Q: The target is a TIGR04255 family protein from Micromonosporaceae: MLDYYLVRPDNPDFAGPAGILVEEFVLDRDYSAVRLDSTGWTAGGSRWRGASTFSRGVRADAALRDRVVGANRQEVEFVYRHLGGGELPGEEVLRGHFDDGIRLPASAPLRLSPGRATPGFTETRLYRVLFTAGLDPDALTGLLGTWRMRPGQGGSSVLTGVVGTARRRVGADAFTWELRRIGAGAAWCLDLTADLAGDRDDAIGPLLRELATAARMAGLIPVTIERLR

The starting design is a 77-residue minibinder: MLEKIRELKSETTDPDELKIVEELEKEYLKLKEKGNKELENHMDIFEEAVEAHKNGDIDKLIDKTFAAKYIVVRAEQ

In silico complex, binder last:
């Protein structure tokens, strides 16, 4: 499933979008992102083009970042038709328009030694999705509501920045995630603890994508996805 | 600063802490390649990471290392 953004024009006086950005994080077997692929389309243009330079810019430049809004495929289908593009191509066709992408992370993934499994489970893993700064307070409130998060446990400086915690069970597996502000607001992250009851880990990827999508629809832009433990 | 980070690396015996300090060193070097101005603008993150290690605060060391990673991504423009 691809990540969609609507792109506003350079001129802030224009209402509504002037283009589309489509991205995909390529995950390895550990569900760490190793590459970010992208393609884009501009109203009045006749073709999709690789967008890795623009995609990199969105993470680095707040002004460029303010021009992108997370969207679902149905919203993009409507906008694409309205802007004269016709029928939005299928996702395999869109993947055919990716350029060489962005290698991620910029350095080797950070991996720590495995911790003890949570009692009752055979394995416990930790994942971090890192996001850009700049989450609007109303959007944060909406995201906390979407996940039915409980307020973060306050306390030591180690725990500063946790704004909420949520849980879900998938079969015999248990998942807990925390939304956190990093570095006094330099970034945001989502920390996912996966407590696995057996040898299967196939629920992790879909959940990471679901959580990253919800954050993207709230205005956060994913930067990396890493398995930490 | 680089000497401080390398000193921490040489003093670190815990494998997890060593991986984090090595990652911090990598991000410092990447930022230094972008220029002294960019490095000076973000020196506090590295100072805080060194202080976190000194105090045994591994979670803060991880946080500052990830902040450095994000800053380097921004600087690669």
């Amino acid at each position: 499933m691809l990540d969609y953004y609507l792109v506003r024009p350079d001129n802030p006086d224009f209402a509504g979008p002037a283009g589309i950005l489509v991205e995909e994080f390529v995950l390895d077997r550990d569900y760490s992102a190793v590459r970010l692929d992208s393609t884009g389309w501009t109203a009045g243009g006749s073709r999709w083009r690789g967008a890795s330079t623009f995609s990199r810019g969105v993470r680095a430049d707040a002004a460029l970042r303010d021009r992108v809004v997370g969207a679902n495929r149905q919203e993009v289908e409507f906008v694409y038709r309205h802007l004269g593009g016709g029928e939005l191509p299928g996702e395999e066709v869109l993947r055919g328009h990716f350029d060489d992408g962005i290698r991620l992370p910029a350095s080797a993934p950070l991996r720590l030694s495995p911790g003890r499994a949570t009692p009752g489970f055979t394995e416990t893993r930790l994942y971090r999705v890192l996001f850009t700064a700049g989450l609007d307070p109303d959007a944060l409130t909406g995201l906390l509501g979407t996940w039915r998060m409980r307020p973060g446990q306050g306390g030591s400086s180690v725990l500063t920045g946790v704004v909420g915690t949520a849980r879900r069970r998938v079969g015999a597996d248990a998942f807990t995630w925390e939304l956190r502000r990093i570095g006094a607001g330099a970034a945001w992250c989502l920390d996912l603890t996966a407590d696995l009851a057996g040898d299967r880990d196939d629920a992790i990827g879909p959940l990471l994508r679901e959580l990253a999508t919800a954050a993207r629809m709230a205005g956060l832009i994913p930067v990396t996805i890493e398995r930490l433990r | 600063m680089l000497e401080k980070i390398r000193e921490l690396k040489s003093e670190t015996t815990d494998p997890d802490e060593l991986k984090i300090v090595e990652e911090l060193e990598k991000e410092y070097l990447k930022l230094k390649e972008k220029g002294n101005k960019e490095l000076e603008n973000h020196m506090d993150i590295f100072e805080e990471a060194v202080e976190a290690h000194k105090n045994g605060d591994i979670d803060k060391l991880i946080d500052k290392t990830f902040a450095a990673k994000y800053i380097v991504v921004r600087a690669e423009q």

How does it sit?

A: All structures and binding outcomes here are computed, not measured. The binder's helix 2 follows a target loop from A106 to S113. On helix 4, F66 lies against target L110, R128, E226 and L228, and Y70 against T132, A186, A187 and V223.

Q: Binder D63, on helix 4, forms salt bridges with target R128 and R180. What does D63Y do?

A: The modelled interaction gets weaker. The mutant has no reliable placement, but a bulky, neutral ring probably suits the arginine pair less than a carboxylate does.

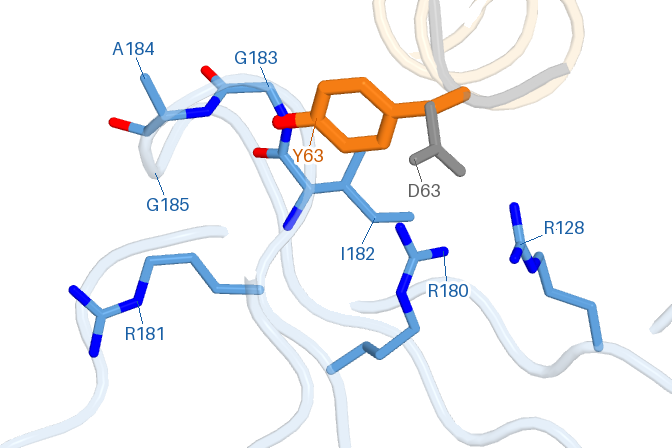
D63Y is overlaid on the earlier pose near target R128 and R180, with the old side chain gray, the new one orange and target residues blue. In every panel, a dashed line is a polar contact in that particular model; the text counts only contacts that most of the models share.

Q: On helix 2, K19 hydrogen-bonds to the backbone of target R111. What about K19D?

A: The predicted effect is negative, and the pose is uncertain. Aspartate is shorter and cannot donate that hydrogen bond, which may explain it.

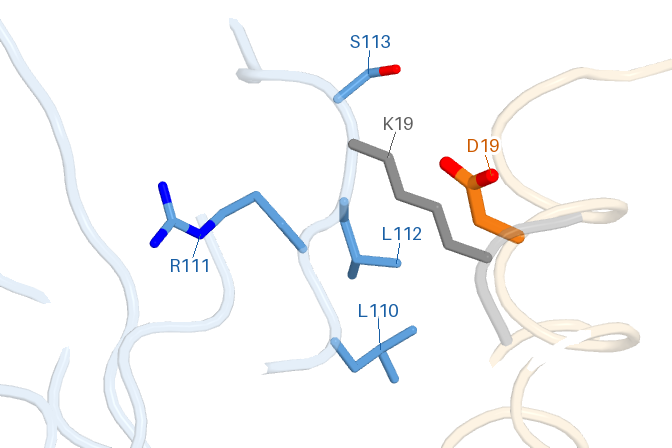
K19D is shown beside target R111 and L112.

Q: V73, on helix 4, rests against target V223. How does V73Y fare?

A: The modelled interaction gets stronger, and this mutant becomes the incumbent, the design that further mutations build on. Y73 reaches target R59 as well as V223, and binder Q77 gains a hydrogen bond to target R56. The larger ring probably covers surface that valine cannot reach.

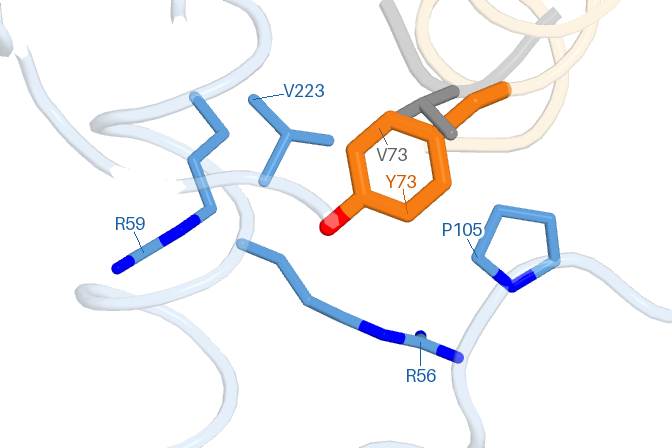
V73Y is shown with target R56, R59 and V223.

Q: D16, on helix 2, touches target L112, hydrogen-bonds to S113 and pairs with R229. What happens with D16K?

A: The predicted effect is strongly negative. No dependable pose emerges, though the charge reversal plausibly turns attraction to R229 into repulsion.

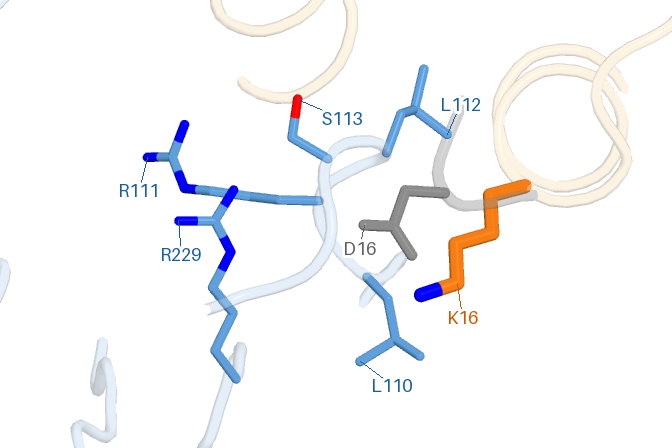
D16K is shown near target L112, S113 and R229.

Q: I62, on helix 4, only grazes target L112 and R128. And I62V?

A: It weakens the modelled interaction. Valine brushes R128 alone, while binder I20, E23 and K69 lose contacts with target L110, S107 and E226, respectively. Isoleucine's extra bulk may help seat both helices.

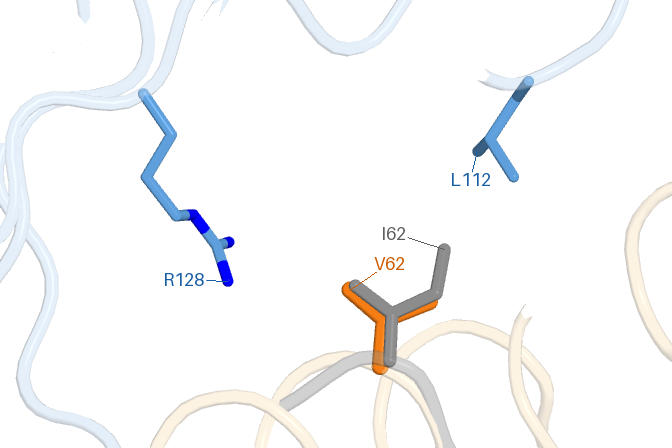
I62V is shown with target L112 and R128.

Q: In the incumbent, K69 on helix 4 hydrogen-bonds to target S107 and forms a salt bridge with E226. What does K69L do?

A: The modelled interaction gets much weaker. Leucine merely skims target L110, and binder E23 loses its bond to S107. A nonpolar side chain presumably leaves these polar partners unsatisfied.

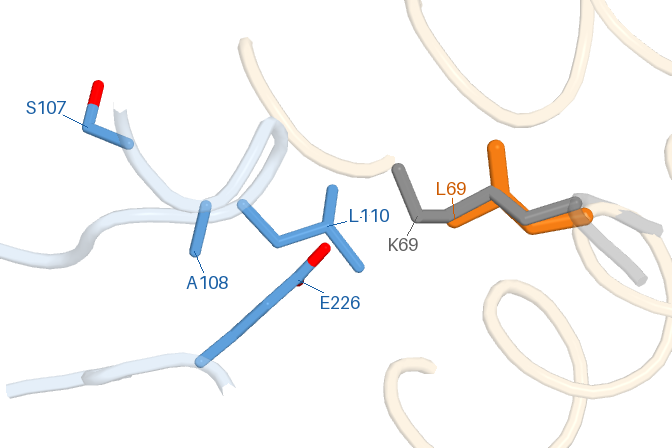
K69L is shown among target S107, L110 and E226.

Q: Q77, at the binder's tail, hydrogen-bonds to target R56 and lies against it and A60. What about Q77R?

A: The predicted effect is about neutral, so the incumbent stays. Arginine meets R56 only lightly and binder K69 loses its salt bridge, but Y73 gains packing and a backbone hydrogen bond with R56. These changes may cancel out.

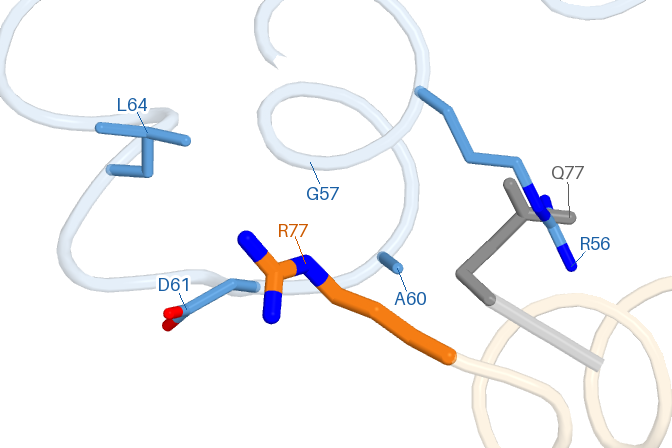
Q77R is shown beside target R56 and A60.

Q: K26, on helix 2, has no lasting contact with the target. How does K26E fare?

A: Its predicted effect is negative. Glutamate just brushes target S107, and the contacts do not explain the decline.

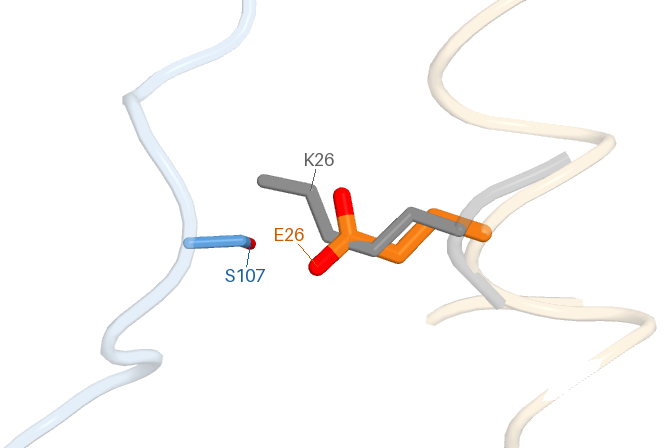
K26E is shown near target S107.

Q: Besides pairing with the two arginines, the incumbent's D63 touches target I182. What happens with D63E?

A: The modelled interaction becomes far weaker, with no trustworthy pose. Since the charge is unchanged, aspartate's shorter reach seems to matter.

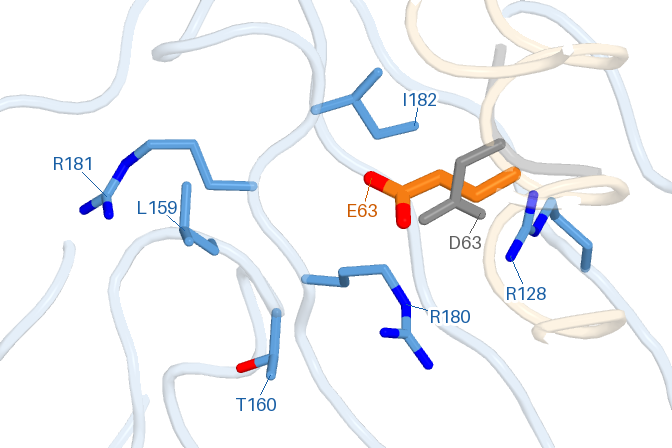
D63E is shown with target R128, R180 and I182.

Q: And D63L, replacing the same salt-bridging aspartate?

A: The predicted effect is sharply negative. Leucine lies against target R180 and I182 without salt bridges. Binder Y70 gains a hydrogen bond to target T132, but E23 and K69 lose their links to S107 and E226, and binder R74 nears the like-charged target R65. Together, the three replacements suggest this site needs both negative charge and compact shape.

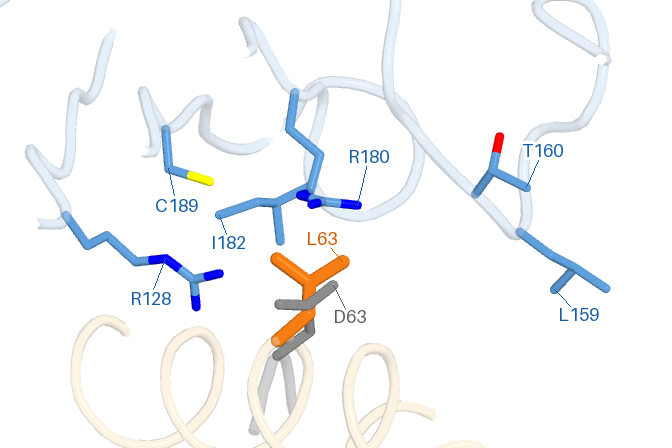
D63L is shown amid target R128, R180 and I182.

Q: What if K69S replaces the lysine that links to target S107 and E226?

A: A much weaker modelled interaction results. Serine makes only glancing contact with S107. As leucine also falls short, lysine's combination of length and a charged, hydrogen-bonding tip probably counts.

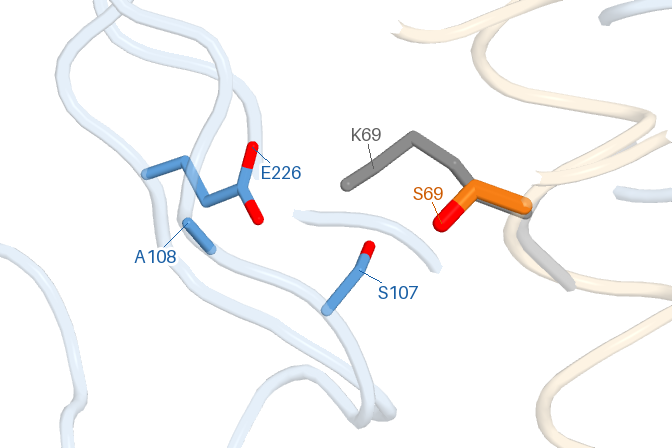
K69S is shown with target S107, A108 and E226.

Q: E27, on the incumbent's helix 2, lightly touches target S107. What does E27D do?

A: The modelled interaction gets weaker. Aspartate holds no regular contact, and binder D16 loses its salt bridge to target R229. The shorter side chain may fail to reach the loop.

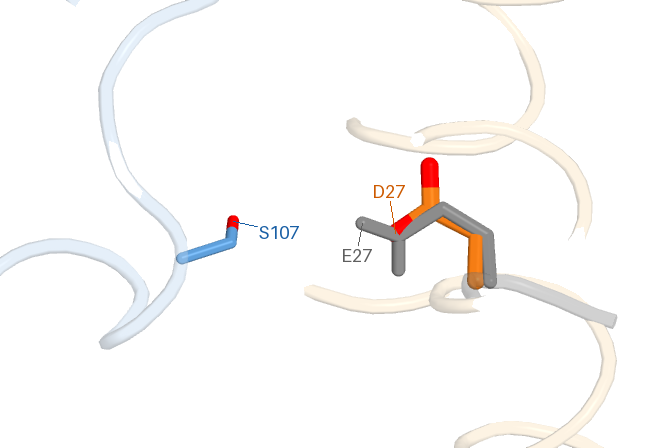
E27D is shown beside target S107.

Q: Back at binder I62, which grazes target L112 and R128, what about I62A?

A: The predicted effect is strongly negative. Alanine loses touch with the target, and binder D16, E23 and D63 lose links to target R229, S107 and I182, respectively. Binder Y73 picks up target A106, while R74 approaches the positive target R65. Alanine costs more than valine, which suggests that bulk here supports the wider interface.

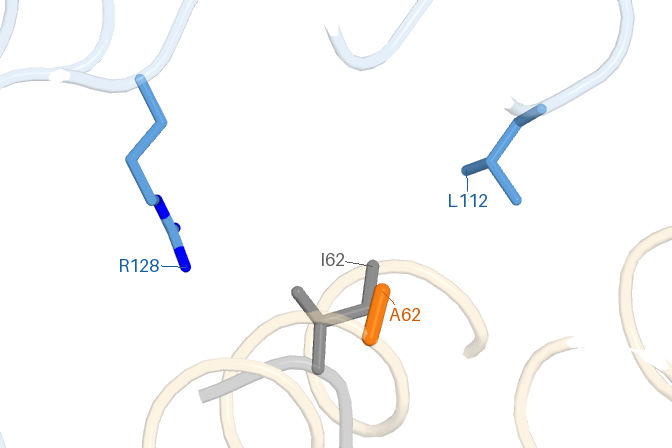
I62A is shown near target L112 and R128.

Q: How does D16Y fare, given that aspartate's ties to target L112, S113 and R229?

A: The modelled interaction weakens. Tyrosine lies against target L112, S113 and P114 without the hydrogen bonds or salt bridge. Binder E23, I62 and I71 gain packing, but K19 and E23 lose hydrogen bonds and I20 leaves L112. As with lysine, losing aspartate's polar links is the likely cost.

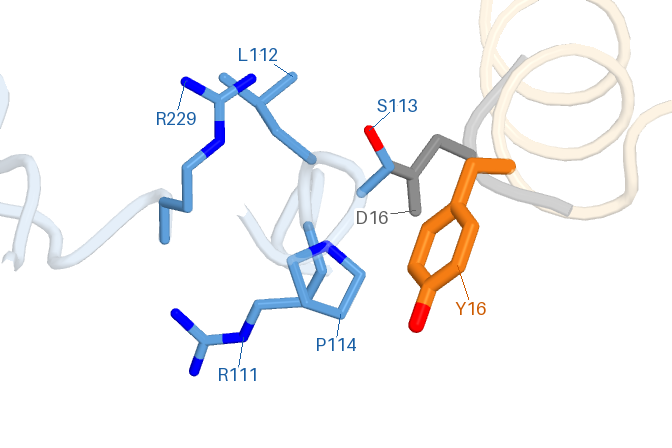
D16Y is shown with target L112, S113, P114 and R229.

Q: T65, on helix 4, makes no consistent target contact. What happens with T65L?

A: The predicted effect is positive, so the incumbent now carries T65L and V73Y. Leucine brushes target L110, although binder E23 loses its bond to S107 and K69 its bridge to E226. Extra nonpolar surface near L110 may help, but so light a contact is an incomplete explanation.

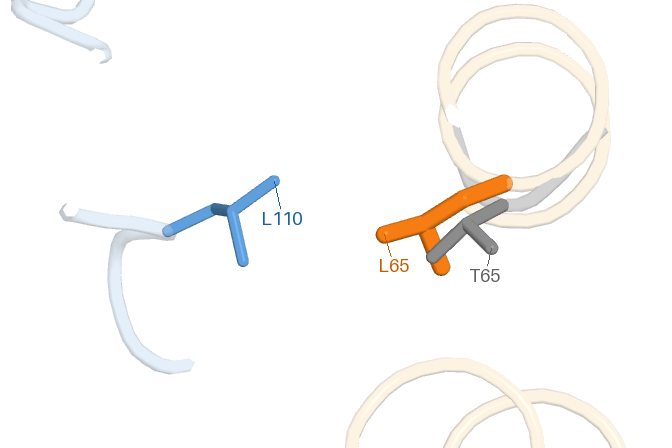
T65L is shown beside target L110.

Q: K60, also on helix 4, has no regular target partner. And K60P?

A: The modelled interaction is essentially unchanged, and the mutation is not kept. Proline also stays clear of the target. Binder I62 and L65 settle against target L112 and L110, Y70 trades contact with A186 for a hydrogen bond to target R65, and K69 loses its S107 bond. The shifts may balance.

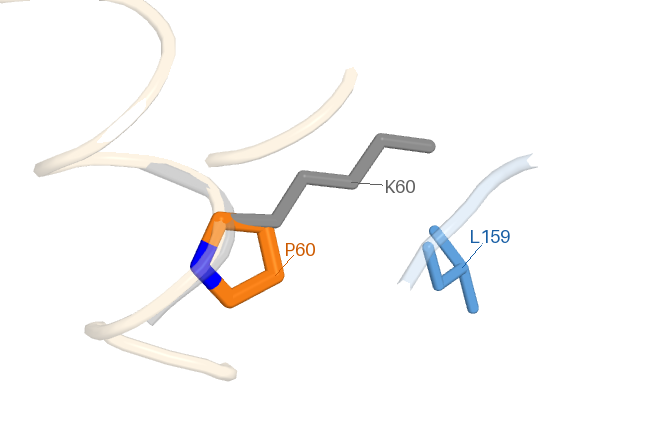
K60P is shown near target L159.

Q: E23, on helix 2, now skims target S107, A108 and L110. What does E23A do?

A: The predicted effect is roughly neutral, leaving the incumbent in place. Alanine keeps no stable contact, so those light touches probably contribute little.

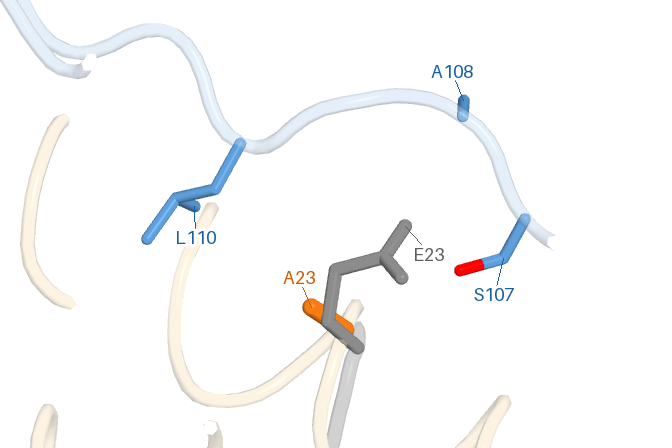
E23A is shown with target S107, A108 and L110.

Q: Which design comes out best overall?

A: The one with T65L and V73Y, whose modelled interaction is far stronger than the starting design's: MLEKIRELKSETTDPDELKIVEELEKEYLKLKEKGNKELENHMDIFEEAVEAHKNGDIDKLIDKLFAAKYIVYRAEQ

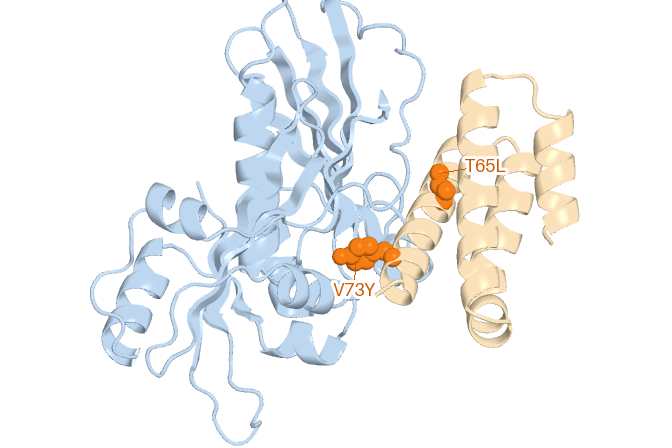
The final complex is shown with the target pale blue, the binder pale orange, and the T65L and V73Y side chains as orange spheres.

Q: What does this target want from a binder?

A: The predictions favor aspartate at binder position 16, facing target S113 and R229, and at 63, facing R128 and R180. Along the target loop they favor long hydrogen-bonding side chains: K19, E27 and K69. K69 ends up bonded to target S107 and the A108 backbone, so its E226 salt bridge appears dispensable.

For packing, they favor isoleucine at 62, leucine at 65 and tyrosine at 73, which finishes against target R59 and A106. Binder I20, F66 and Y70 also carry the interface, though no mutant tests them.

The changes to avoid, by these predictions, are reversing charge at 16, 19 or 26, shortening 27 or 62, and replacing D16, D63 or K69. Positions 23, 60 and 77 tolerate the mutations tried, without predicted gain.